Q: What are we starting from? The target is a PadR-like transcriptional regulator from Vulcanisaeta, possibly a single domain of it, and the binder is a nanobody.

Target: MSQKALNRLMIKLTKENLWIYIVKLLMERPMYGYEIAKEIRERFNIDITNVGVYVVLYKMERDGLLETFISNGSKMYRLRPDTIELWLRARDFISSILKQVFNCGVDCGPGKT

Starting nanobody: QVQLVESGGRLVQTGGSLRLSCAASGDVFSINLMGWFRQAPGKEREFVAAIFVSDGYPYYADSVAGRFTISRDNAKNTVALQMNSLKPEDTAIYYCAAFARTSSNGLAVYWGQGTQVTVSS

Backbone model:
């Protein structure tokens, strides 16, 4: 119950910035929308509906972060070129916060220095 | 771990052509995407081109589209960048990059040491 600040942080870093996770998946390979939705829930344990994922995909396409094409009769998603660099800049930004605030790099797990 | 070695950077005249090569070694089966970034003195790193290992789909930055061609040879784990119609603004250190899936389902990025391309006017 007294975890409001932590819960807000977790929502901000997952649901409200889902694009980071979607771009990571699409850097591995192009995917159908249903694959992206499945990966988001199963691989990252993000509690979001299929509709919620498709809304984000629509906004990302409108914003020029990804594009679609038809593969085997169904809509498939892939990155637009500029999105790779944007994702790397986001990664660098988050890494800088880890160092400045928590005095650790990308390896902040238990039992790590 | 993945090691990347670039080669082919040199001085060329405006309008000229140049071919860069990048050889990957180590855990090469984990690589999903390979590509090229560049950094000119006093500027931020800039995406140039990338290619998916699985199907060979290429990506190009708008600034190089139509002039540069990325290709790969999966048998040799190499990626090449054919650069045509070179301009002085293409002058930079060119870095090969590989994006590889980790055992923890993360995505690791590996960089080469860079190769200098200089385009004289």
């Amino acid at each position: 119950m007294s975890q409001k600040a932590l819960n807000r942080l977790m929502i901000k870093l997952t649901k409200e910035n889902l694009w980071i996770y979607i771009v990571k998946l699409l850097m591995e390979r192009p995917m159908y929308g249903y694959e992206i939705a499945k990966e988001i829930r199963e691989r990252f344990n993000i509690d979001i509906t299929n509709v919620g994922v498709y809304v984000v995909l629509y906004k990302m396409e409108r914003d020029g972060l990804l594009e679609t094409f038809i593969s085997n009769g169904s809509k498939m998603y892939r990155l637009r070129p500029d999105t790779i660099e944007l994702w790397l800049r986001a990664r660098d930004f988050i890494s800088s916060i880890l160092k400045q605030v928590f005095n650790c790099g990308v390896d902040c797990g238990p039992g790590k220095t | 771990q993945v090691q990347l070695v670039e080669s082919g950077g040199r001085l060329v005249q405006t309008g000229g052509s140049l071919r860069l090569s990048c050889a990957a070694s180590g855990d090469v089966f984990s690589i999903n995407l390979m590509g090229w970034f560049r950094q000119a003195p006093g500027k931020e790193r800039e995406f140039v081109a990338a290619i998916f290992v699985s199907d060979g789909y290429p990506y190009y930055a708008d600034s190089v589209a139509g002039r540069f061609t990325i290709s790969r040879d999966n048998a040799k784990n190499t990626v090449a960048l054919q650069m045509n119609s070179l301009k002085p603004e293409d002058t930079a250190i060119y870095y090969c990059a590989a994006f590889a899936r980790t055992s923890s389902n993360g995505l690791a990025v590996y960089w080469g040491q860079g190769t200098q391309v200089t385009v004289s006017s």

How do they sit together?

A: With each chain numbered sequentially, without an antibody numbering scheme, the nanobody's CDR3 residues F99 and L107 and framework residues F37, F47 and W111 cover a helical surface around the target's K24, M27, I84 and L88. CDR2 reaches the target's P30, R78 and L79. Every structure and effect described here comes from computer prediction, not measurement.

Q: The first change is Y59M, in CDR2. The tyrosine lies against the target's L79 and hydrogen-bonds to its backbone. What happens?

A: Predicted affinity is higher, and this becomes the parent sequence. Methionine gives up the hydrogen bond but touches the target's L79, P81 and I84. Its flexible chain may settle well into that nonpolar patch.

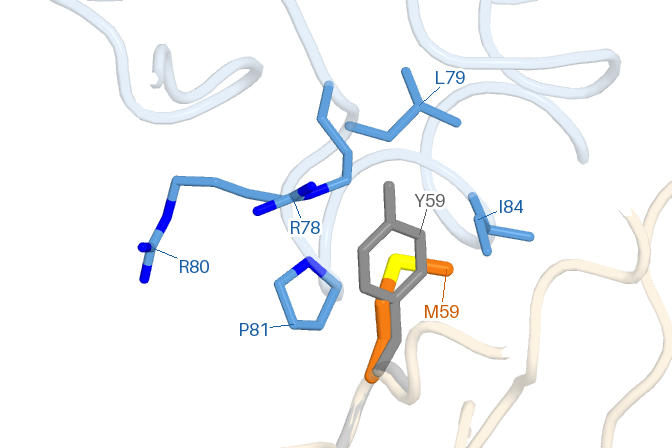
Y59M beside the target's L79, P81 and I84, with the old side chain gray, the new one orange and target residues blue. Only one of the repeated predictions is pictured each time, with dashes for its possible hydrogen bonds; the text goes by what most predictions agree on, which may be fewer bonds.

Q: What about A50R+L107F? A50 in CDR2 grazes the target's I84, while L107 rests on its K24, M27 and W87.

A: Computed binding goes down sharply, and the binder cannot be placed reliably. Both side chains grow, so crowding is plausible, but either could be responsible.

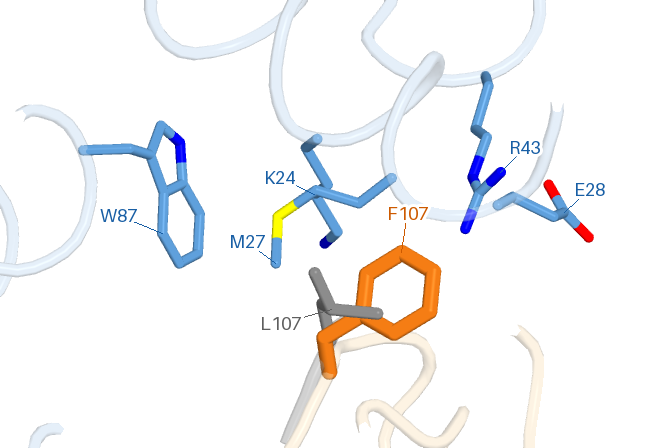
L107F with the target's K24, M27 and W87.

Q: And V28T, at a CDR1 position with no lasting target contact?

A: Predicted affinity is essentially unchanged, so the parent sequence stays. Threonine also stays clear of the target.

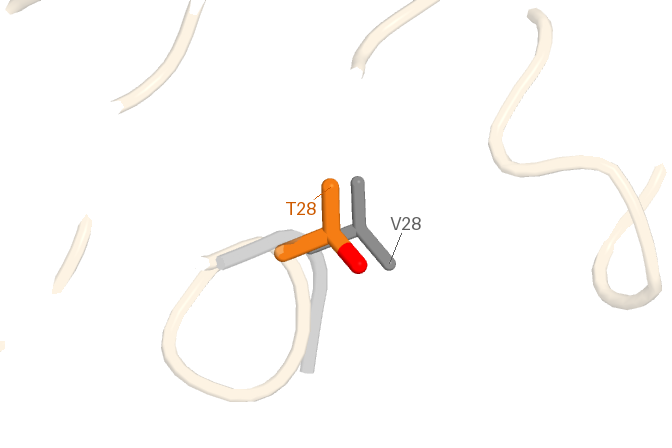
V28T, with no target residue near enough to draw.

Q: L33K changes a CDR1 leucine that leans on the target's I84. How does it fare?

A: It brings a large predicted loss, with no dependable binding pose. Lysine probably puts a charge against a nonpolar surface that cannot compensate it.

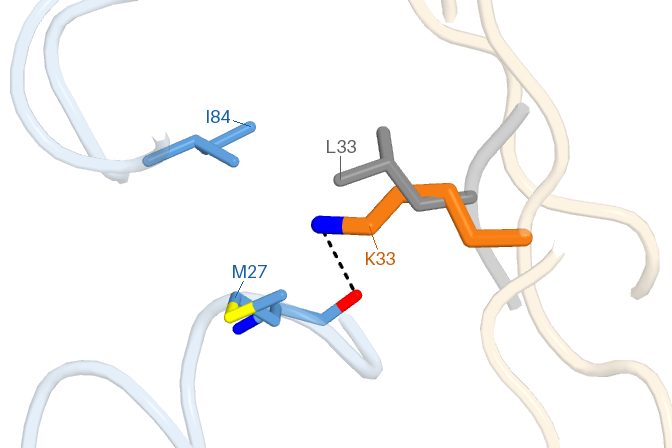
L33K near the target's M27 and I84.

Q: In F52V+F99I, both rings touch the target's M27, and F99 also meets its I84 and L88. What follows?

A: This is expected to be a much weaker binder. V52 only brushes the target's E28, and I99 keeps M27 alone. The smaller side chains probably leave gaps, which a new salt bridge from the binder's D55 to the target's R78 fails to offset. Their separate effects are unknown.

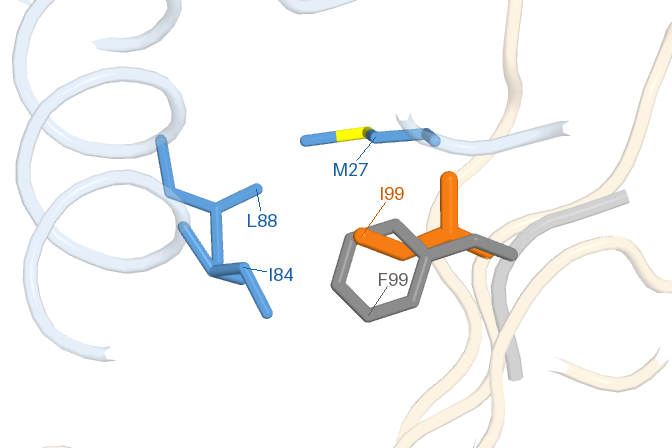
F99I among the target's M27, I84 and L88.

Q: R101 in CDR3 forms a salt bridge with the target's E28 but sits near its positive R43. What does R101D do?

A: Predicted affinity is far lower, and the pose becomes uncertain. Aspartate might suit R43, but it presumably turns the attraction to E28 into repulsion.

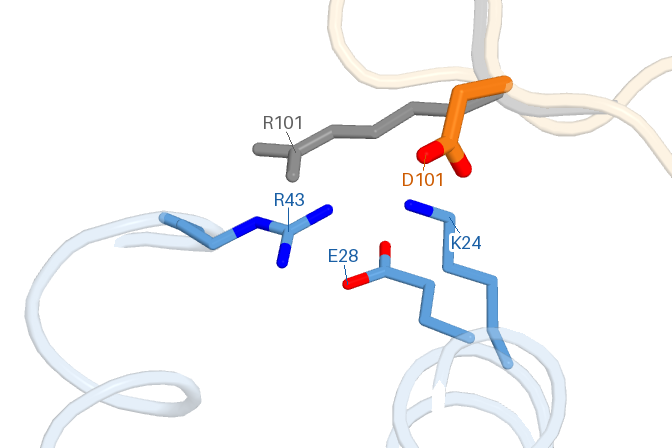
R101D with the target's K24, E28 and R43.

Q: What about F52Q, replacing the CDR2 ring that rests on the target's M27?

A: The design is predicted to bind better and becomes the parent sequence, now Y59M+F52Q. Glutamine hydrogen-bonds to the backbone of the target's L26 and M27 and lies against P30, although the binder's M59 loses touch with L79. The amide likely satisfies backbone groups that a ring can only cover.

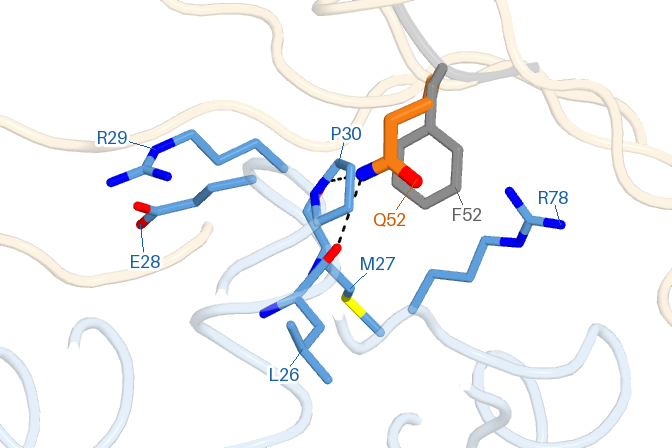
F52Q beside the target's L26, M27 and P30.

Q: And Q52E, at that same glutamine with its backbone hydrogen bonds?

A: Computed binding goes down steeply, leaving no trustworthy pose. Glutamate has nearly the same shape but cannot donate hydrogen bonds. If the partners are backbone carbonyls, its negative charge would also repel them.

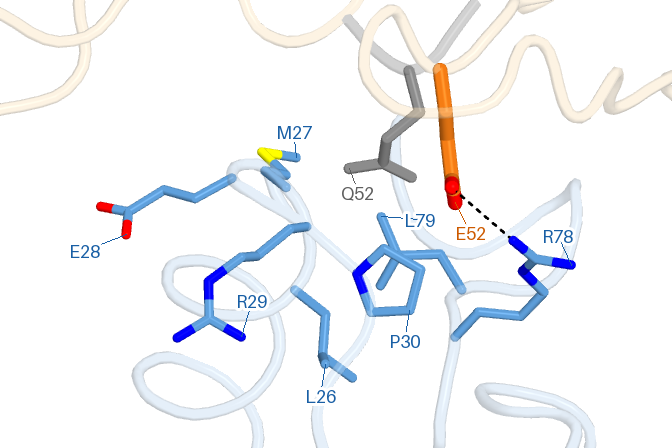
Q52E near the target's L26, M27 and P30.

Q: N105 in CDR3 makes a backbone hydrogen bond to the target's K24. What comes of N105G?

A: Predicted affinity holds about level, and the parent sequence is kept. Glycine makes the same bond, suggesting that the asparagine side chain adds little.

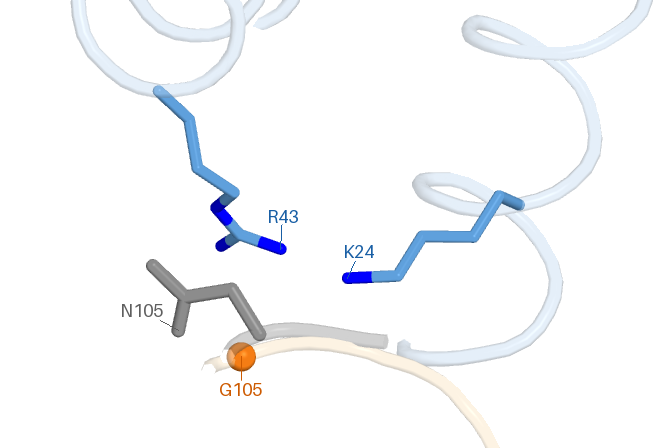
N105G with the target's K24 and R43.

Q: How about N105V, at the same link to K24?

A: That is a predicted loss. Valine keeps the bond and touches the target's R43 and F44, but the binder's Q52 leaves P30 and its L107 leaves M27. The branched side chain may shift the loop at the expense of more useful contacts.

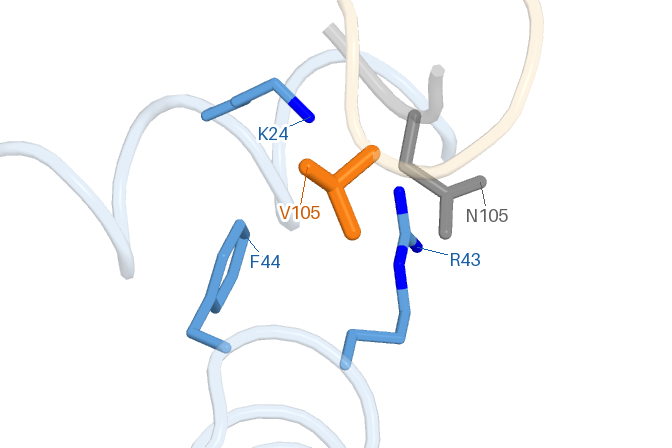
N105V beside the target's K24, R43 and F44.

Q: Take S54Q+V109I. S54 in CDR2 skims the target's E28, R29 and P30, and V109 in CDR3 skims its L88 and R91. What results?

A: The design is predicted to bind much worse. I109 settles against R91 and Q54 remains marginal, while the binder's L33, Q52 and L107 lose the target's I84, P30 and K24, respectively. Added bulk at either edge may displace the binder.

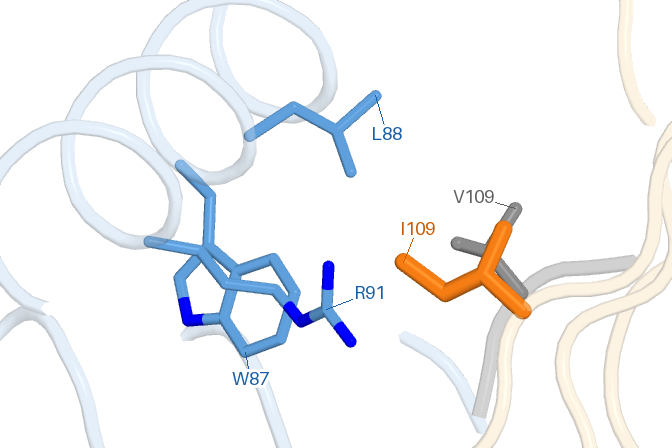
V109I near the target's W87, L88 and R91.

Q: What of F99W+R101K? F99 covers the target's M27, I84 and L88, and in this parent sequence R101 lies near its positive K24 and R43.

A: Computed binding hardly moves, and neither change is kept. W99 retains the ring's contacts and adds the target's W87, which the binder's V109 now touches too. K101 remains near R43. Preserving an aromatic ring and a positive charge may be enough, though opposing effects could be cancelling.

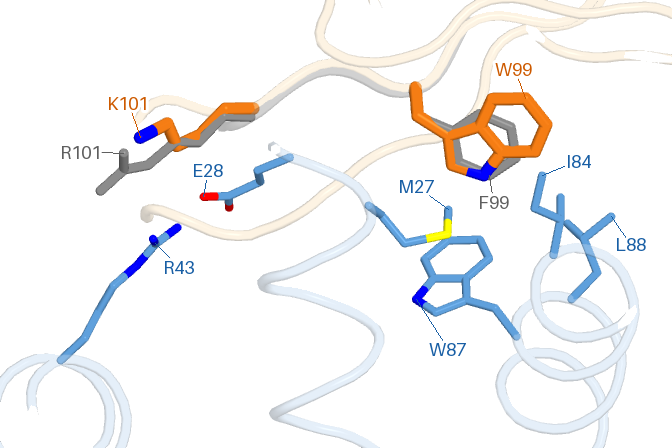
F99W+R101K with the target's M27, R43, I84, W87 and L88.

Q: What does S54P do to the serine's light contact with the target's E28, R29 and P30?

A: Predicted affinity is lower. Proline brushes only E28. Such faint contacts explain little, but proline's rigid backbone may distort CDR2.

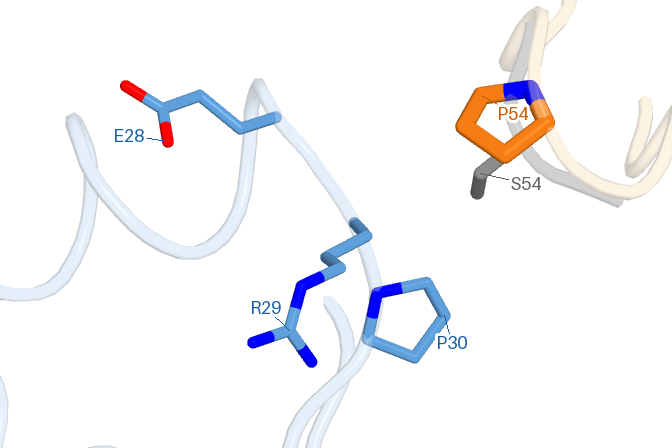
S54P beside the target's E28, R29 and P30.

Q: And V109D, where valine just reaches the target's L88 and R91?

A: This is expected to be a weaker binder, even though aspartate forms a salt bridge with R91. That pairing may not repay the cost of placing a charge beside the nonpolar L88.

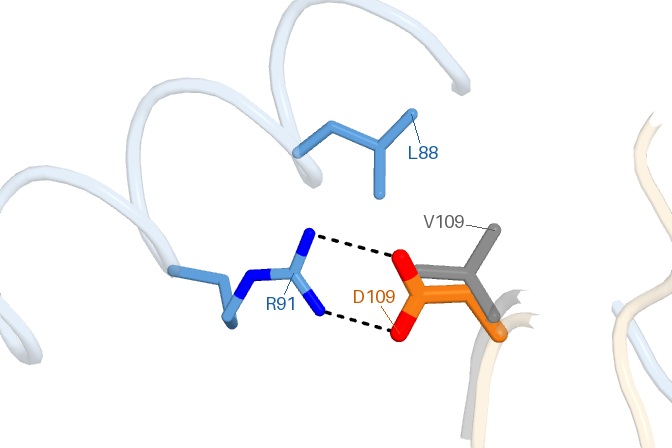
V109D with the target's L88 and R91.

Q: F29S replaces a CDR1 ring that has no consistent target contact. What is the effect?

A: There is no clear predicted gain or loss, and the change is not carried forward. Serine also lies away from the interface.

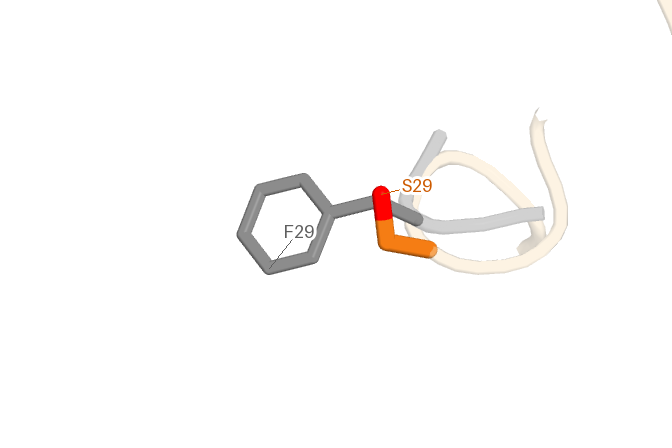
F29S, with no target residue within drawing range.

Q: In L33W+R101H, the leucine touches the target's I84 and the arginine is near its K24 and R43. How does that go?

A: Computed binding goes down a long way. W33 touches the target's M27 and I84 and hydrogen-bonds to the M27 backbone, while H101 makes no stable contact. The binder's F47 loses a backbone hydrogen bond to the target's E85, and its M59 loses I84. Tryptophan may wedge the surfaces apart, but histidine could share the blame.

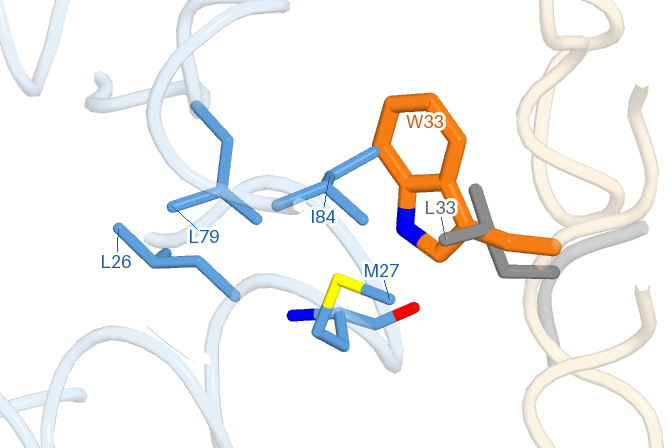
L33W near the target's M27 and I84.

Q: What about M59Y+N105G? M59 touches the target's P81 and I84, and N105 has its backbone bond to K24.

A: This is a predicted gain and becomes the parent sequence, keeping Q52. The restored tyrosine spans the target's L79, P81 and I84, and the G105 backbone bonds to both K24 and R43, though Q52 loses its bond to L26. N105G alone is neutral, and methionine is favored when F52 is present, so the preference at 59 seems to depend on the other changes.

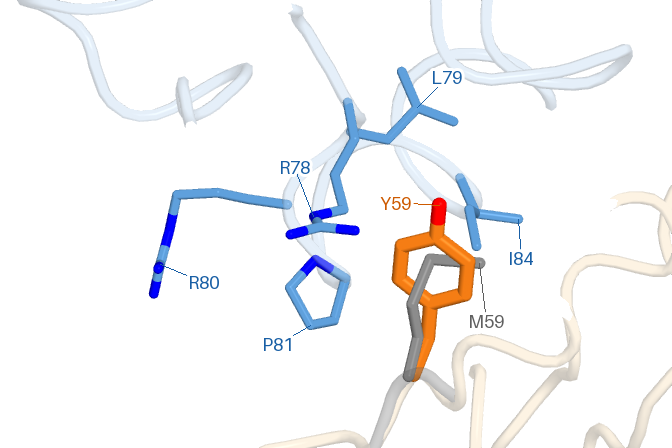
M59Y beside the target's L79, P81 and I84.

Q: And L33F+S54R, with L33 on the target's I84 and S54 at the edge of its E28, R29 and P30?

A: Predicted affinity is much lower, and no pose is convincing. Phenylalanine may crowd I84, or arginine may sit badly near R29; the pair leaves this open.

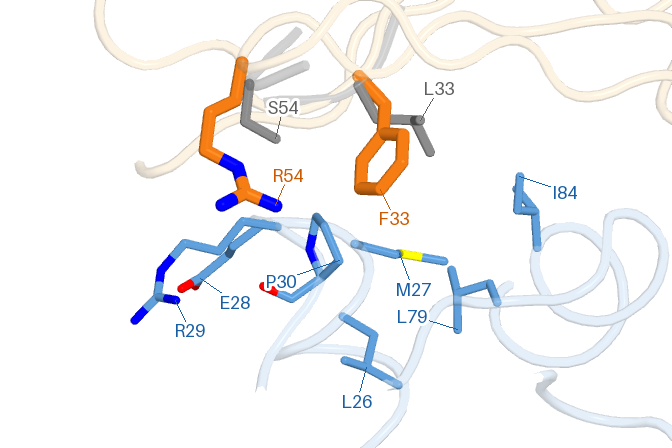
L33F+S54R laid onto the parent's pose, near the target's E28, R29, P30 and I84.

Q: F99Y+G106Y changes the ring on the target's M27, I84 and L88, and a CDR3 glycine that grazes its K24. What happens?

A: The design is predicted to bind far worse, without a settled pose. A hydroxyl at 99 may be buried without a partner, or the loop may need glycine at 106.

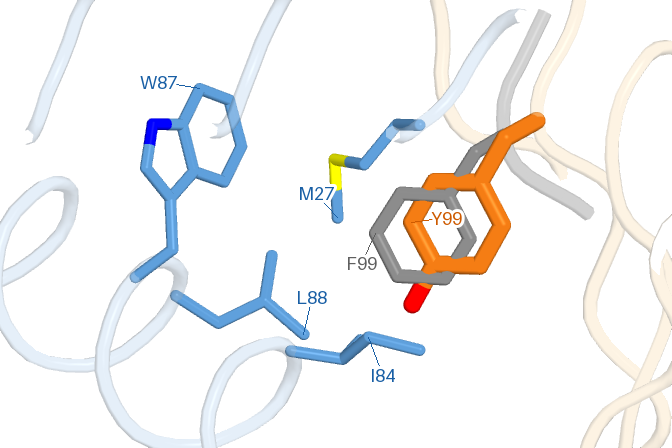
F99Y among the target's M27, I84, W87 and L88.

Q: Which design comes out best overall?

A: The one differing from the start by F52Q+N105G, with tyrosine back at 59. It is expected to be a much stronger binder than the starting nanobody, and its interface is predicted with confidence.

Final nanobody: QVQLVESGGRLVQTGGSLRLSCAASGDVFSINLMGWFRQAPGKEREFVAAIQVSDGYPYYADSVAGRFTISRDNAKNTVALQMNSLKPEDTAIYYCAAFARTSSGGLAVYWGQGTQVTVSS

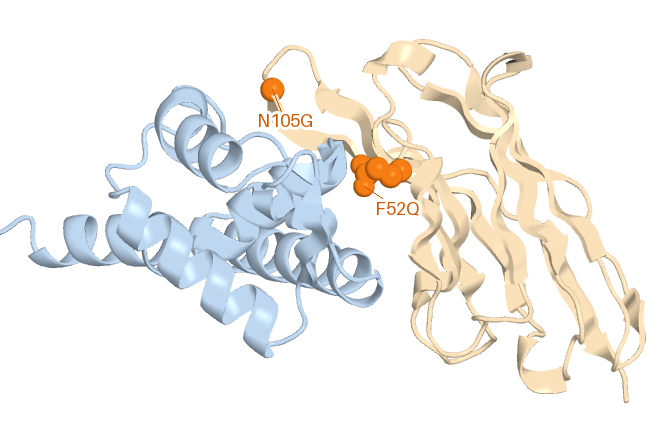
The whole final complex, with the target pale blue, the binder pale orange and side chains that differ from the start as orange spheres.

Q: So what does this target want from a binder?

A: The predictions favor close nonpolar cover of the target's M27, I84, W87 and L88, supplied by the binder's L33, L107, an aromatic ring at 99 and the framework's F37, F47 and W111. Around that core they favor a neutral amide at 52 for the backbone near the target's M27 and E28, and tyrosine at 59 over L79, P81 and I84 when Q52 and G105 are present. Position 105 works through its backbone and can be glycine, while 101 does best staying positive.

They disfavor lysine at 33, negative charge at 52, 101 or 109, proline at 54 and valine at 105. Extra bulk at 33, 50, 54, 106, 107 or 109 also looks risky, though that evidence comes only from paired changes. A new contact or salt bridge is no guarantee of a predicted gain, especially when existing contacts are lost with it.